Target, a dinitrogenase iron-molybdenum cofactor biosynthesis domain-containing protein from Campylobacterales: MIVFPVKTNKENASVSPLFGKAKYFAFYDGETVKIEANPYNKGSMIIDWFLSKGVDKIVIKEMGIKPFNKLKNTNIKVLYAGDDKVTTNEVIENFENNTLKLISEEELLIIVKNHKGAKAH

Starting antibody Fv, numbered sequentially along each chain: VH: QVQLQQWGAGLLKPSETLSLTCAVYGGSFNDYLFSWIRQPPGKGLEWIGEIDDDGDTYYNPSLKSRVTISVDTSKNQFSLKLSSVTAADTAVYYCARRPFFDSEVLGENWGQGTLVTVSS VL: DVVMTQSPLSLPVTPGEPASISCRSSQSRVKYEVSNVLDWYLQKPGQSPQLLIYLNYKRASGVPDRFSGSGSGTDFTLKISRVEAEDVGVYYCMQQSALLDTFGQGTKVEIK

Predicted starting complex, target first:
Amino acid sequence: MIVFPVKTNKENASVSPLFGKAKYFAFYDGETVKIEANPYNKGSMIIDWFLSKGVDKIVIKEMGIKPFNKLKNTNIKVLYAGDDKVTTNEVIENFENNTLKLISEEELLIIVKNHKGAKAH
Amino acid sequence: QVQLQQWGAGLLKPSETLSLTCAVYGGSFNDYLFSWIRQPPGKGLEWIGEIDDDGDTYYNPSLKSRVTISVDTSKNQFSLKLSSVTAADTAVYYCARRPFFDSEVLGENWGQGTLVTVSS
Amino acid sequence: DVVMTQSPLSLPVTPGEPASISCRSSQSRVKYEVSNVLDWYLQKPGQSPQLLIYLNYKRASGVPDRFSGSGSGTDFTLKISRVEAEDVGVYYCMQQSALLDTFGQGTKVEIK
């Protein structure tokens, strides 16, 4: 099962650049898309929520330090959505075609260091 | 602090195109959805649609064939066009800015409303 | 299509007393499985609507703690623990769904 943040709960919602504070997440099990409201306000709790749903892959544009620290203790793989805007259906198509880049822990740390909140402060 | 100001023609004839503009003052344009909502006189609210800061749109299916929402990020503005108007389109039209993330600091803001009357 | 049904449509209140407004959604079939989310708005006389409650239960910034939202699935409630004179106006629920956002008909709250 893959998960990614989305800007709204509408069909084919665009991927949110914000992970930890996203209002909605799209879950894809290989057959159906489920869009759920984020019940949490902390990145570590979001990762535990994903584990409870059987998530094994996350598709991101950005990630903060808190979800990153929790993620290191899991077998969840991270895929990159890219810099350009992308919709839910495009993420699914790219995932099915194996065109999403798998991100190493080192590459993910670079993304975390460059995260908008860390750079703003 | 954050203010949405809206403008456009208030009196239309049947078959004309409604055109409204909304500008965001004192606040961010990025990280928001921008919505249009209307309220016929003495009636309730109807969602028309929304556009995100990247230009992706979501429209009420009942209006989709006649609606265009667009953004101009260089001016912090978004607009509504509703084609082929009838008397049923007479309403106060509101613009709104809603964050697409959950933050204690950021909130939702609405414009002042514009009455658009379509003559019968 | 989603239909949002509010009850009551008119609610005369006495300041200092509690008030409650209910909202029920009809559900439509969608390609996506989407958890519907409910927001509550207040439109004071002569004003634009203002957000009170979002994501079913969260208070918007600056909204007093006398306002609370609850419910899930198809049945939702807004409660005002102690009504104040400034709370008059029309209250709308709005459901965010896969295809559209849908407002209820409104509940007019007035001082008795």

All structures and effects on binding here are computed predictions, not measurements.

Is the effect of VL E33K on affinity positive, negative, or null?

Result: Positive, by prediction, so this mutant becomes the running best. In CDR-L1, the lysine keeps the backbone hydrogen bonds to target Val33 and Ile35 but loses the salt bridge to target Lys34. That alone does not explain the gain, though new VH contacts with target Thr8 and Leu18 may contribute.

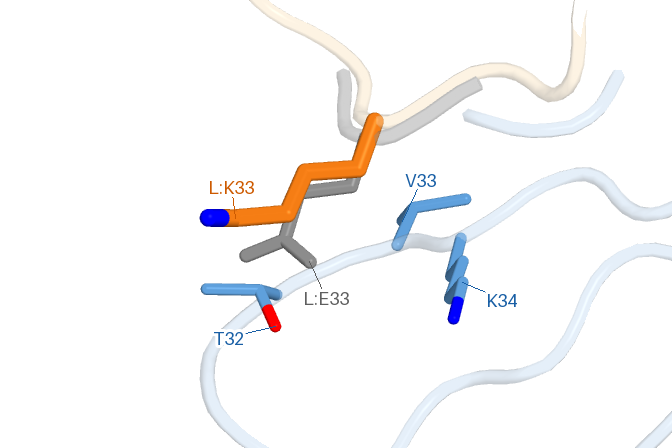
VL E33K beside target Thr32, Val33 and Lys34, with the old side chain gray, the new one orange and target residues blue. Here and below, any dashes link polar atoms that lie close in one sampled model; the description keeps to bonds found in a majority of the models.

Does VL V34S make a better or a worse binder?

Result: A worse binder, as modelled. Valine rests against target Asn9 and Ile35, whereas serine only hydrogen-bonds to the Asn9 backbone. That bond probably cannot repay the lost nonpolar packing.

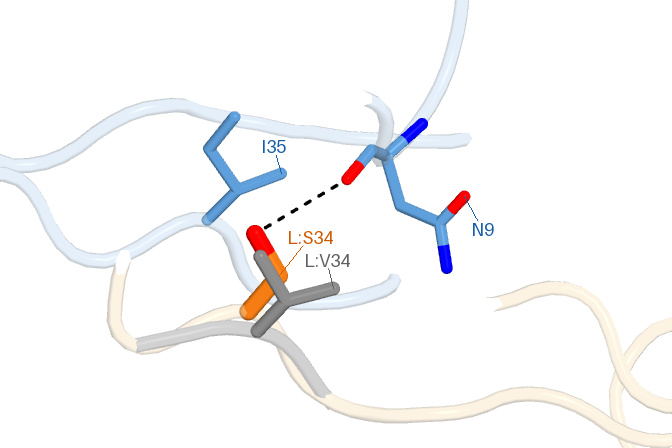
VL V34S with target Asn9 and Ile35.

With VH D102L, V105N and G107I plus VL A98P, does the antibody bind more tightly or more loosely?

Result: More tightly, the prediction says, and all four carry forward. In CDR-H3, VH Leu102 keeps the backbone bond to target Lys21 and adds packing against target Lys23 and Asn38. VL Pro98 adds packing against target Glu11. VH positions 105 and 107 make no lasting target contact, so the extra packing is the likelier cause, though no mutation is isolated.

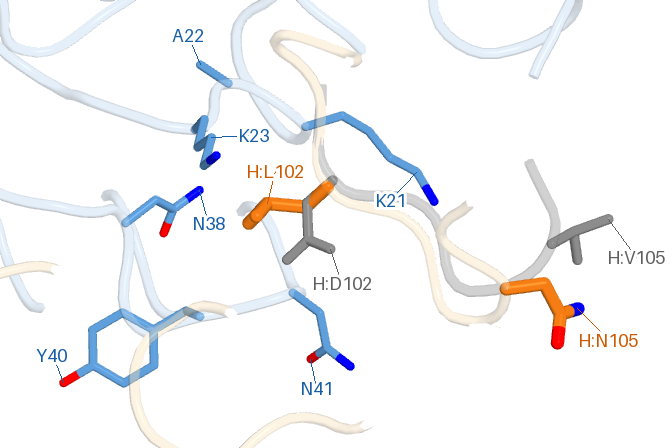
VH D102L and V105N, with target residues including Lys21, Lys23 and Asn38.

What is the net effect on affinity of VH D56E with VL Y32I, S97A and L99P?

Result: About null, as computed, and the running best stands. VH Glu56 retains the salt bridge to target Lys85 but loses the hydrogen bond to target Ser14. VL Ile32 gives up the tyrosine's broad contacts, VL Pro99 leaves target Glu11, and VL Ala97 preserves its backbone bond. New hydrogen bonds from VH Glu50 and Asp52 may compensate.

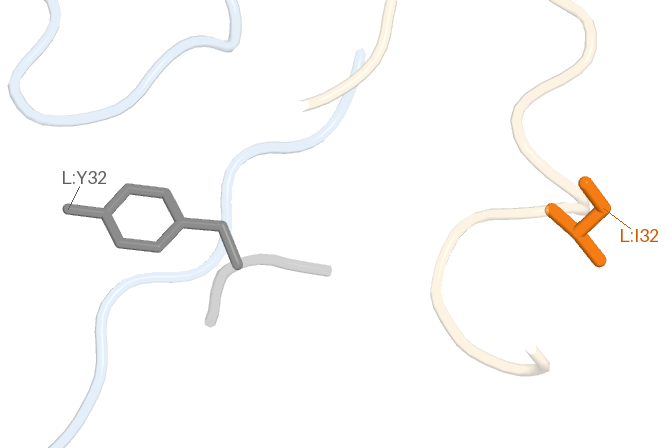
VL Y32I, with the old binder laid onto the new pose and no target residue near enough to draw.

Is the binder better or worse with VH L33V and F100L plus VL L55M and L99T?

Result: Predicted to be worse. VH Phe100 lies against target Lys7, Pro17 and Leu18, while leucine reaches only Lys7. VL Thr99 merely grazes target Glu11, and the other two positions change little. Losing the broad aromatic ring is a plausible but unisolated cause.

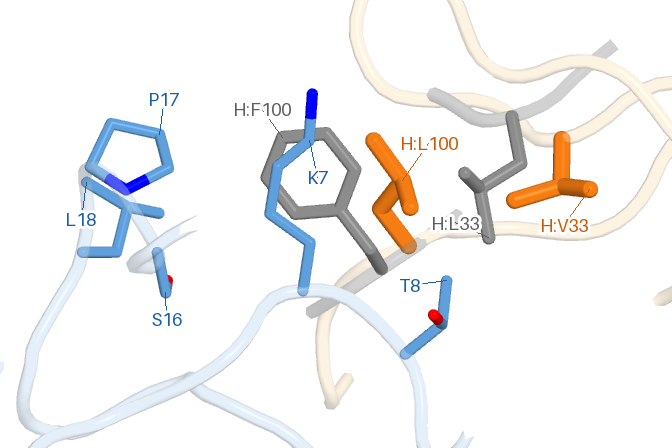
VH F100L and L33V with target Lys7, Thr8, Ser16, Pro17 and Leu18.

Do VH Y58F and P99L with VL Y32L and L99N tighten or loosen binding?

Result: Predicted binding is far looser. The mutant cannot be placed reliably on the target, so its contacts are unknown. It lacks the hydroxyl of VH Tyr58, a residue that hydrogen-bonds to target Ser14, but any of the four mutations could contribute.

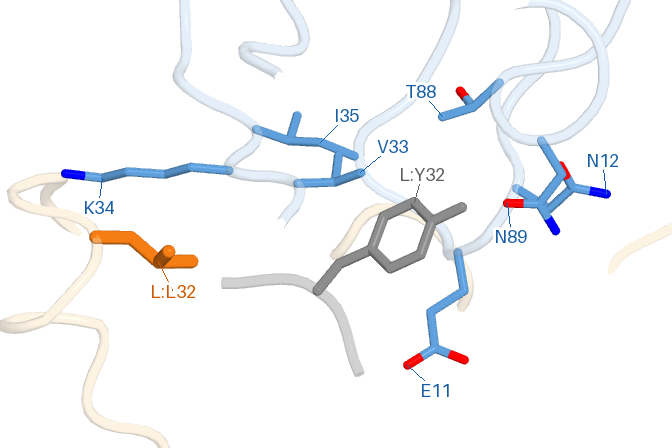
VL Y32L laid onto the earlier design's pose, with target residues including Glu11, Asn12, Ile35 and Asn89.

Is the effect of VH D56N with VL Y32I positive, negative, or null?

Result: Positive for modelled affinity, and both join the running best. In CDR-H2, VH Asn56 gives up the salt bridge to target Lys85, keeps the bond to target Ser14 and adds one to the target Asn12 backbone. Unlike aspartate, its amide can donate hydrogen bonds, which may suit this loop. VL Ile32 again has no steady contact, so the tyrosine's extensive interactions appear dispensable. Neither mutation is tested alone.

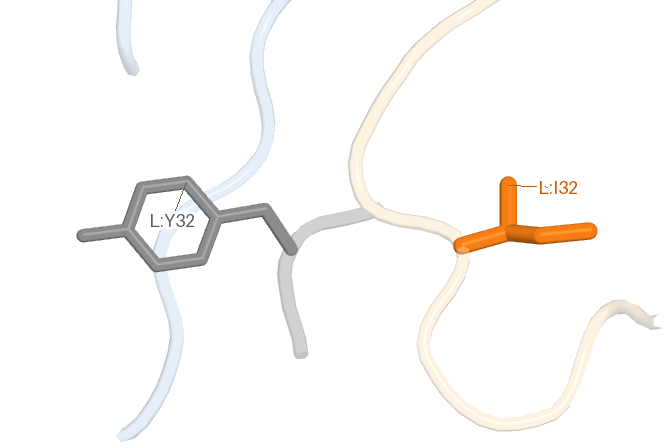
VL Y32I, with the old binder superimposed on the new pose and no target residue within drawing range.

Do VH L102E and VL K33E improve or worsen the binder?

Result: They are expected to worsen it. VH Glu102 loses the leucine's packing against target Lys23 and Asn38. VL Glu33 regains the salt bridge to target Lys34 but loses the backbone bond to target Ile35. As in the earlier mutants at these positions, nearby lysines seem insufficient reason to use an acid.

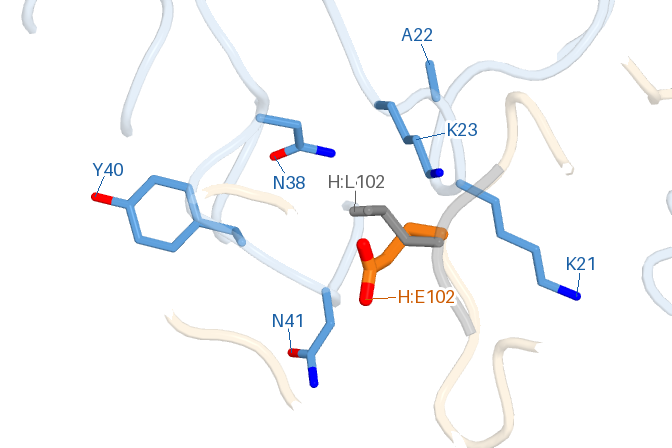
VH L102E among target residues including Lys21, Lys23 and Asn38.

Does the mutant with VH N56I and VL S35K bind more tightly or more loosely than the running best?

Result: More loosely, by prediction. The nonpolar side chain of VH Ile56 cannot replace the hydrogen bonds to target Asn12 and Ser14, and VL Lys35 loses the backbone pairing with target Ile35. Either loss could matter.

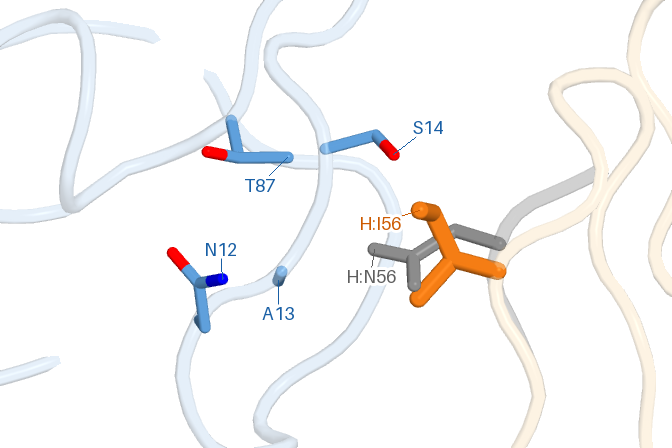
VH N56I with target Asn12, Ala13, Ser14 and Thr87.

Does VH F100W raise affinity, lower it, or leave it alone?

Result: Computed affinity stays about the same, and phenylalanine is retained. Tryptophan covers the same target residues, Lys7, Pro17 and Leu18. Given leucine's shorter reach, this suggests that an aromatic face suits the patch and extra size adds little.

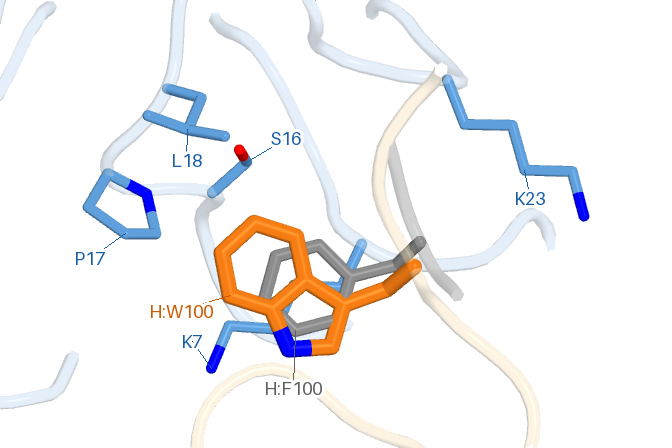
VH F100W with target Lys7, Ser16, Pro17, Leu18 and Lys23.

Would you judge VH D31N to give a better or a worse binder?

Result: Neither; it is predicted to stay comparable, and aspartate remains. This CDR-H1 position trades a salt bridge with target Lys119 for contact with target Leu18, apparently an even exchange.

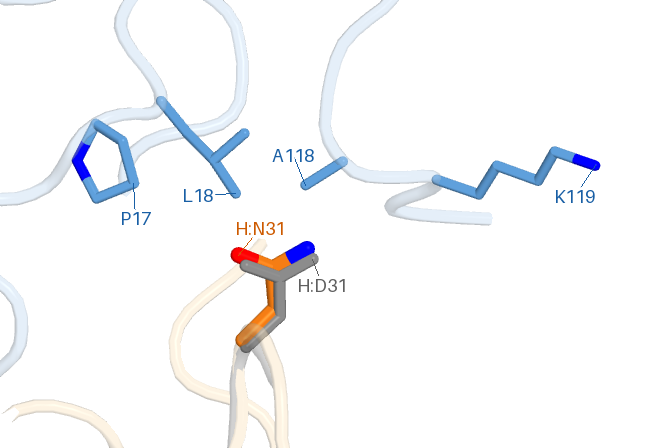
VH D31N with target Pro17, Leu18, Ala118 and Lys119.

Is binding tighter or looser with VH F101M and N105L?

Result: Looser, as modelled. VH Met101 still meets target Leu18 but no longer His121, and neighboring VH Phe100 loses its hold on target Leu18. A new contact between VH Leu105 and target Lys119 seems not to compensate.

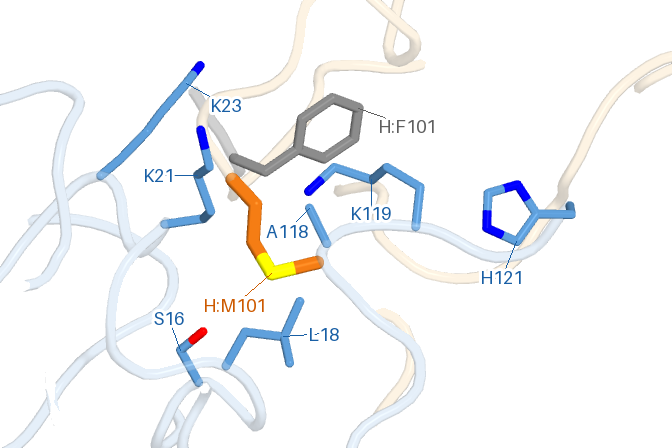
VH F101M with target residues including Leu18, Lys21 and His121.

What effect on affinity comes from VH D31E and S103K with VL V37I and D101S?

Result: A strongly negative one, by prediction. VH Glu31 loses the salt bridge to target Lys119, and VL Ser101 reduces the one with target Lys10 to a hydrogen bond. VH Lys103 finds no stable partner, while VL Ile37 adds contact with target Ala37. Since VH D31N sheds its bridge without evident cost, the Lys10 bridge is the stronger suspect, though it is not tested alone.

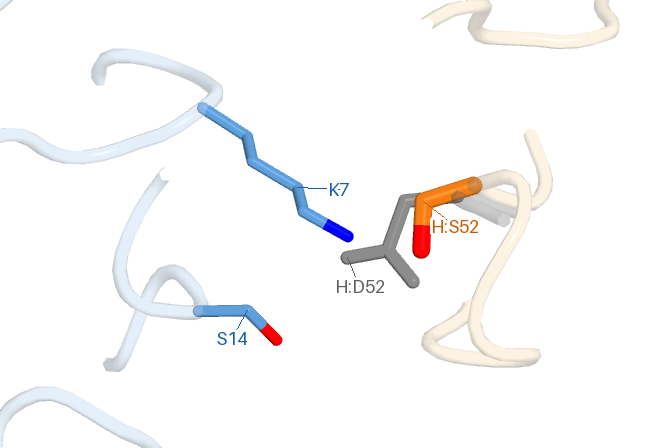
VH D52S with target Lys7 and Ser14.



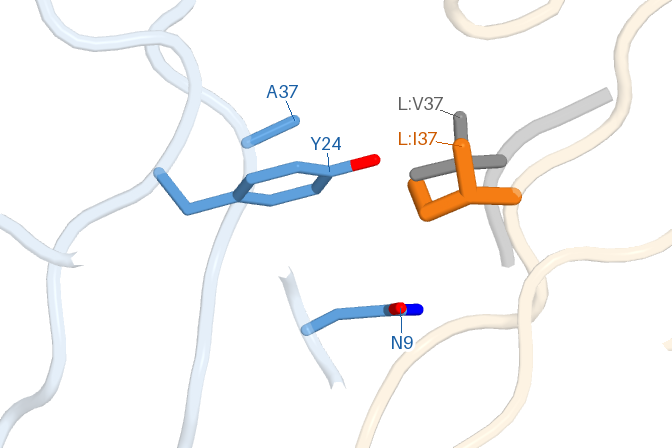
VL V37I with target Asn9, Tyr24 and Ala37.

Does VH D52S, tried just before that combination on the same running best, make a better or a worse binder?

Result: A worse one, as computed. In CDR-H2, aspartate sits against target Lys7 and hydrogen-bonds to target Ser14. Serine keeps neither interaction, probably because it is shorter and uncharged, and nearby VH Asp54 and Asn56 also lose hydrogen bonds.

Do VH F101I and VL S35Y give a tighter or a looser hold on the target?

Result: A looser one is predicted. VH Ile101, like methionine, fails to reach target His121. VL Tyr35 leans against target Glu36, but both it and VL Lys33 lose their backbone bonds to target Ile35. The cost could come from either loop.

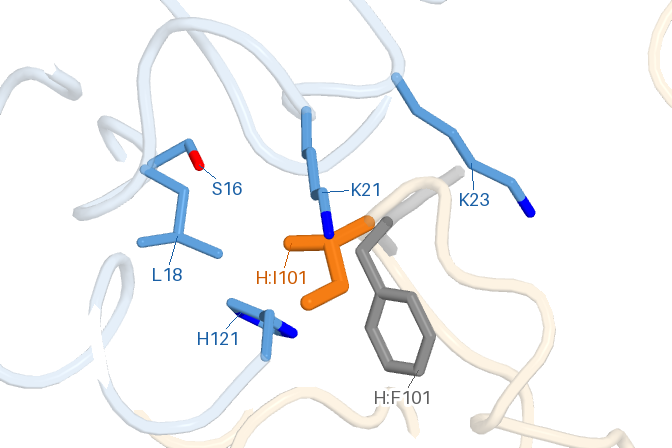
VH F101I with target Ser16, Leu18, Lys21, Lys23 and His121.

The best design overall carries VH D56N, D102L, V105N and G107I with VL Y32I, E33K and A98P, and is predicted to bind far better than the start: VH: QVQLQQWGAGLLKPSETLSLTCAVYGGSFNDYLFSWIRQPPGKGLEWIGEIDDDGNTYYNPSLKSRVTISVDTSKNQFSLKLSSVTAADTAVYYCARRPFFLSENLIENWGQGTLVTVSS VL: DVVMTQSPLSLPVTPGEPASISCRSSQSRVKIKVSNVLDWYLQKPGQSPQLLIYLNYKRASGVPDRFSGSGSGTDFTLKISRVEAEDVGVYYCMQQSPLLDTFGQGTKVEIK

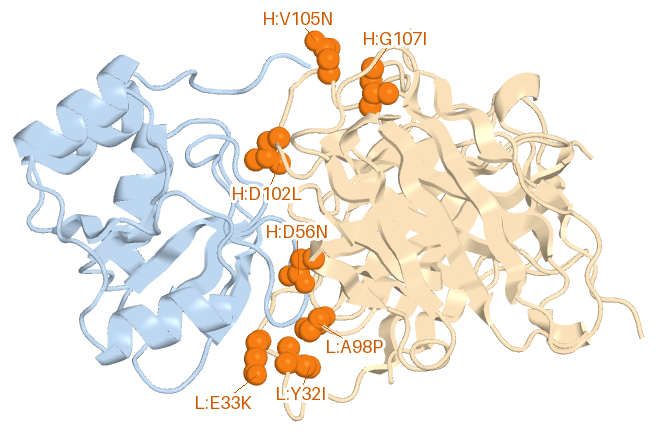
The final complex, target pale blue and binder pale orange, with side chains that differ from the start as orange spheres.

In VH, the predictions favor a polar CDR-H2: Asp52, Asp53 and Asp54 around target Lys7, with Asn56 and Tyr58 hydrogen-bonding to the target loop from Asn12 to Ser14. In CDR-H3 they favor aromatic rings at VH 100 and 101 over target Leu18, and leucine at VH 102.

In VL, they favor Lys33, nonpolar Val34 and small Ser35 along the target strand at Ile35, Pro98 and Leu99 against target Glu11, and Asp101 opposite target Lys10. They disfavor serine at VH 52 or VL 34 and glutamate at VL 33. Less certainly, because the evidence comes from combined mutations, they also disfavor an acid at VH 102, bulk at VL 35 and loss of the CDR-H3 rings.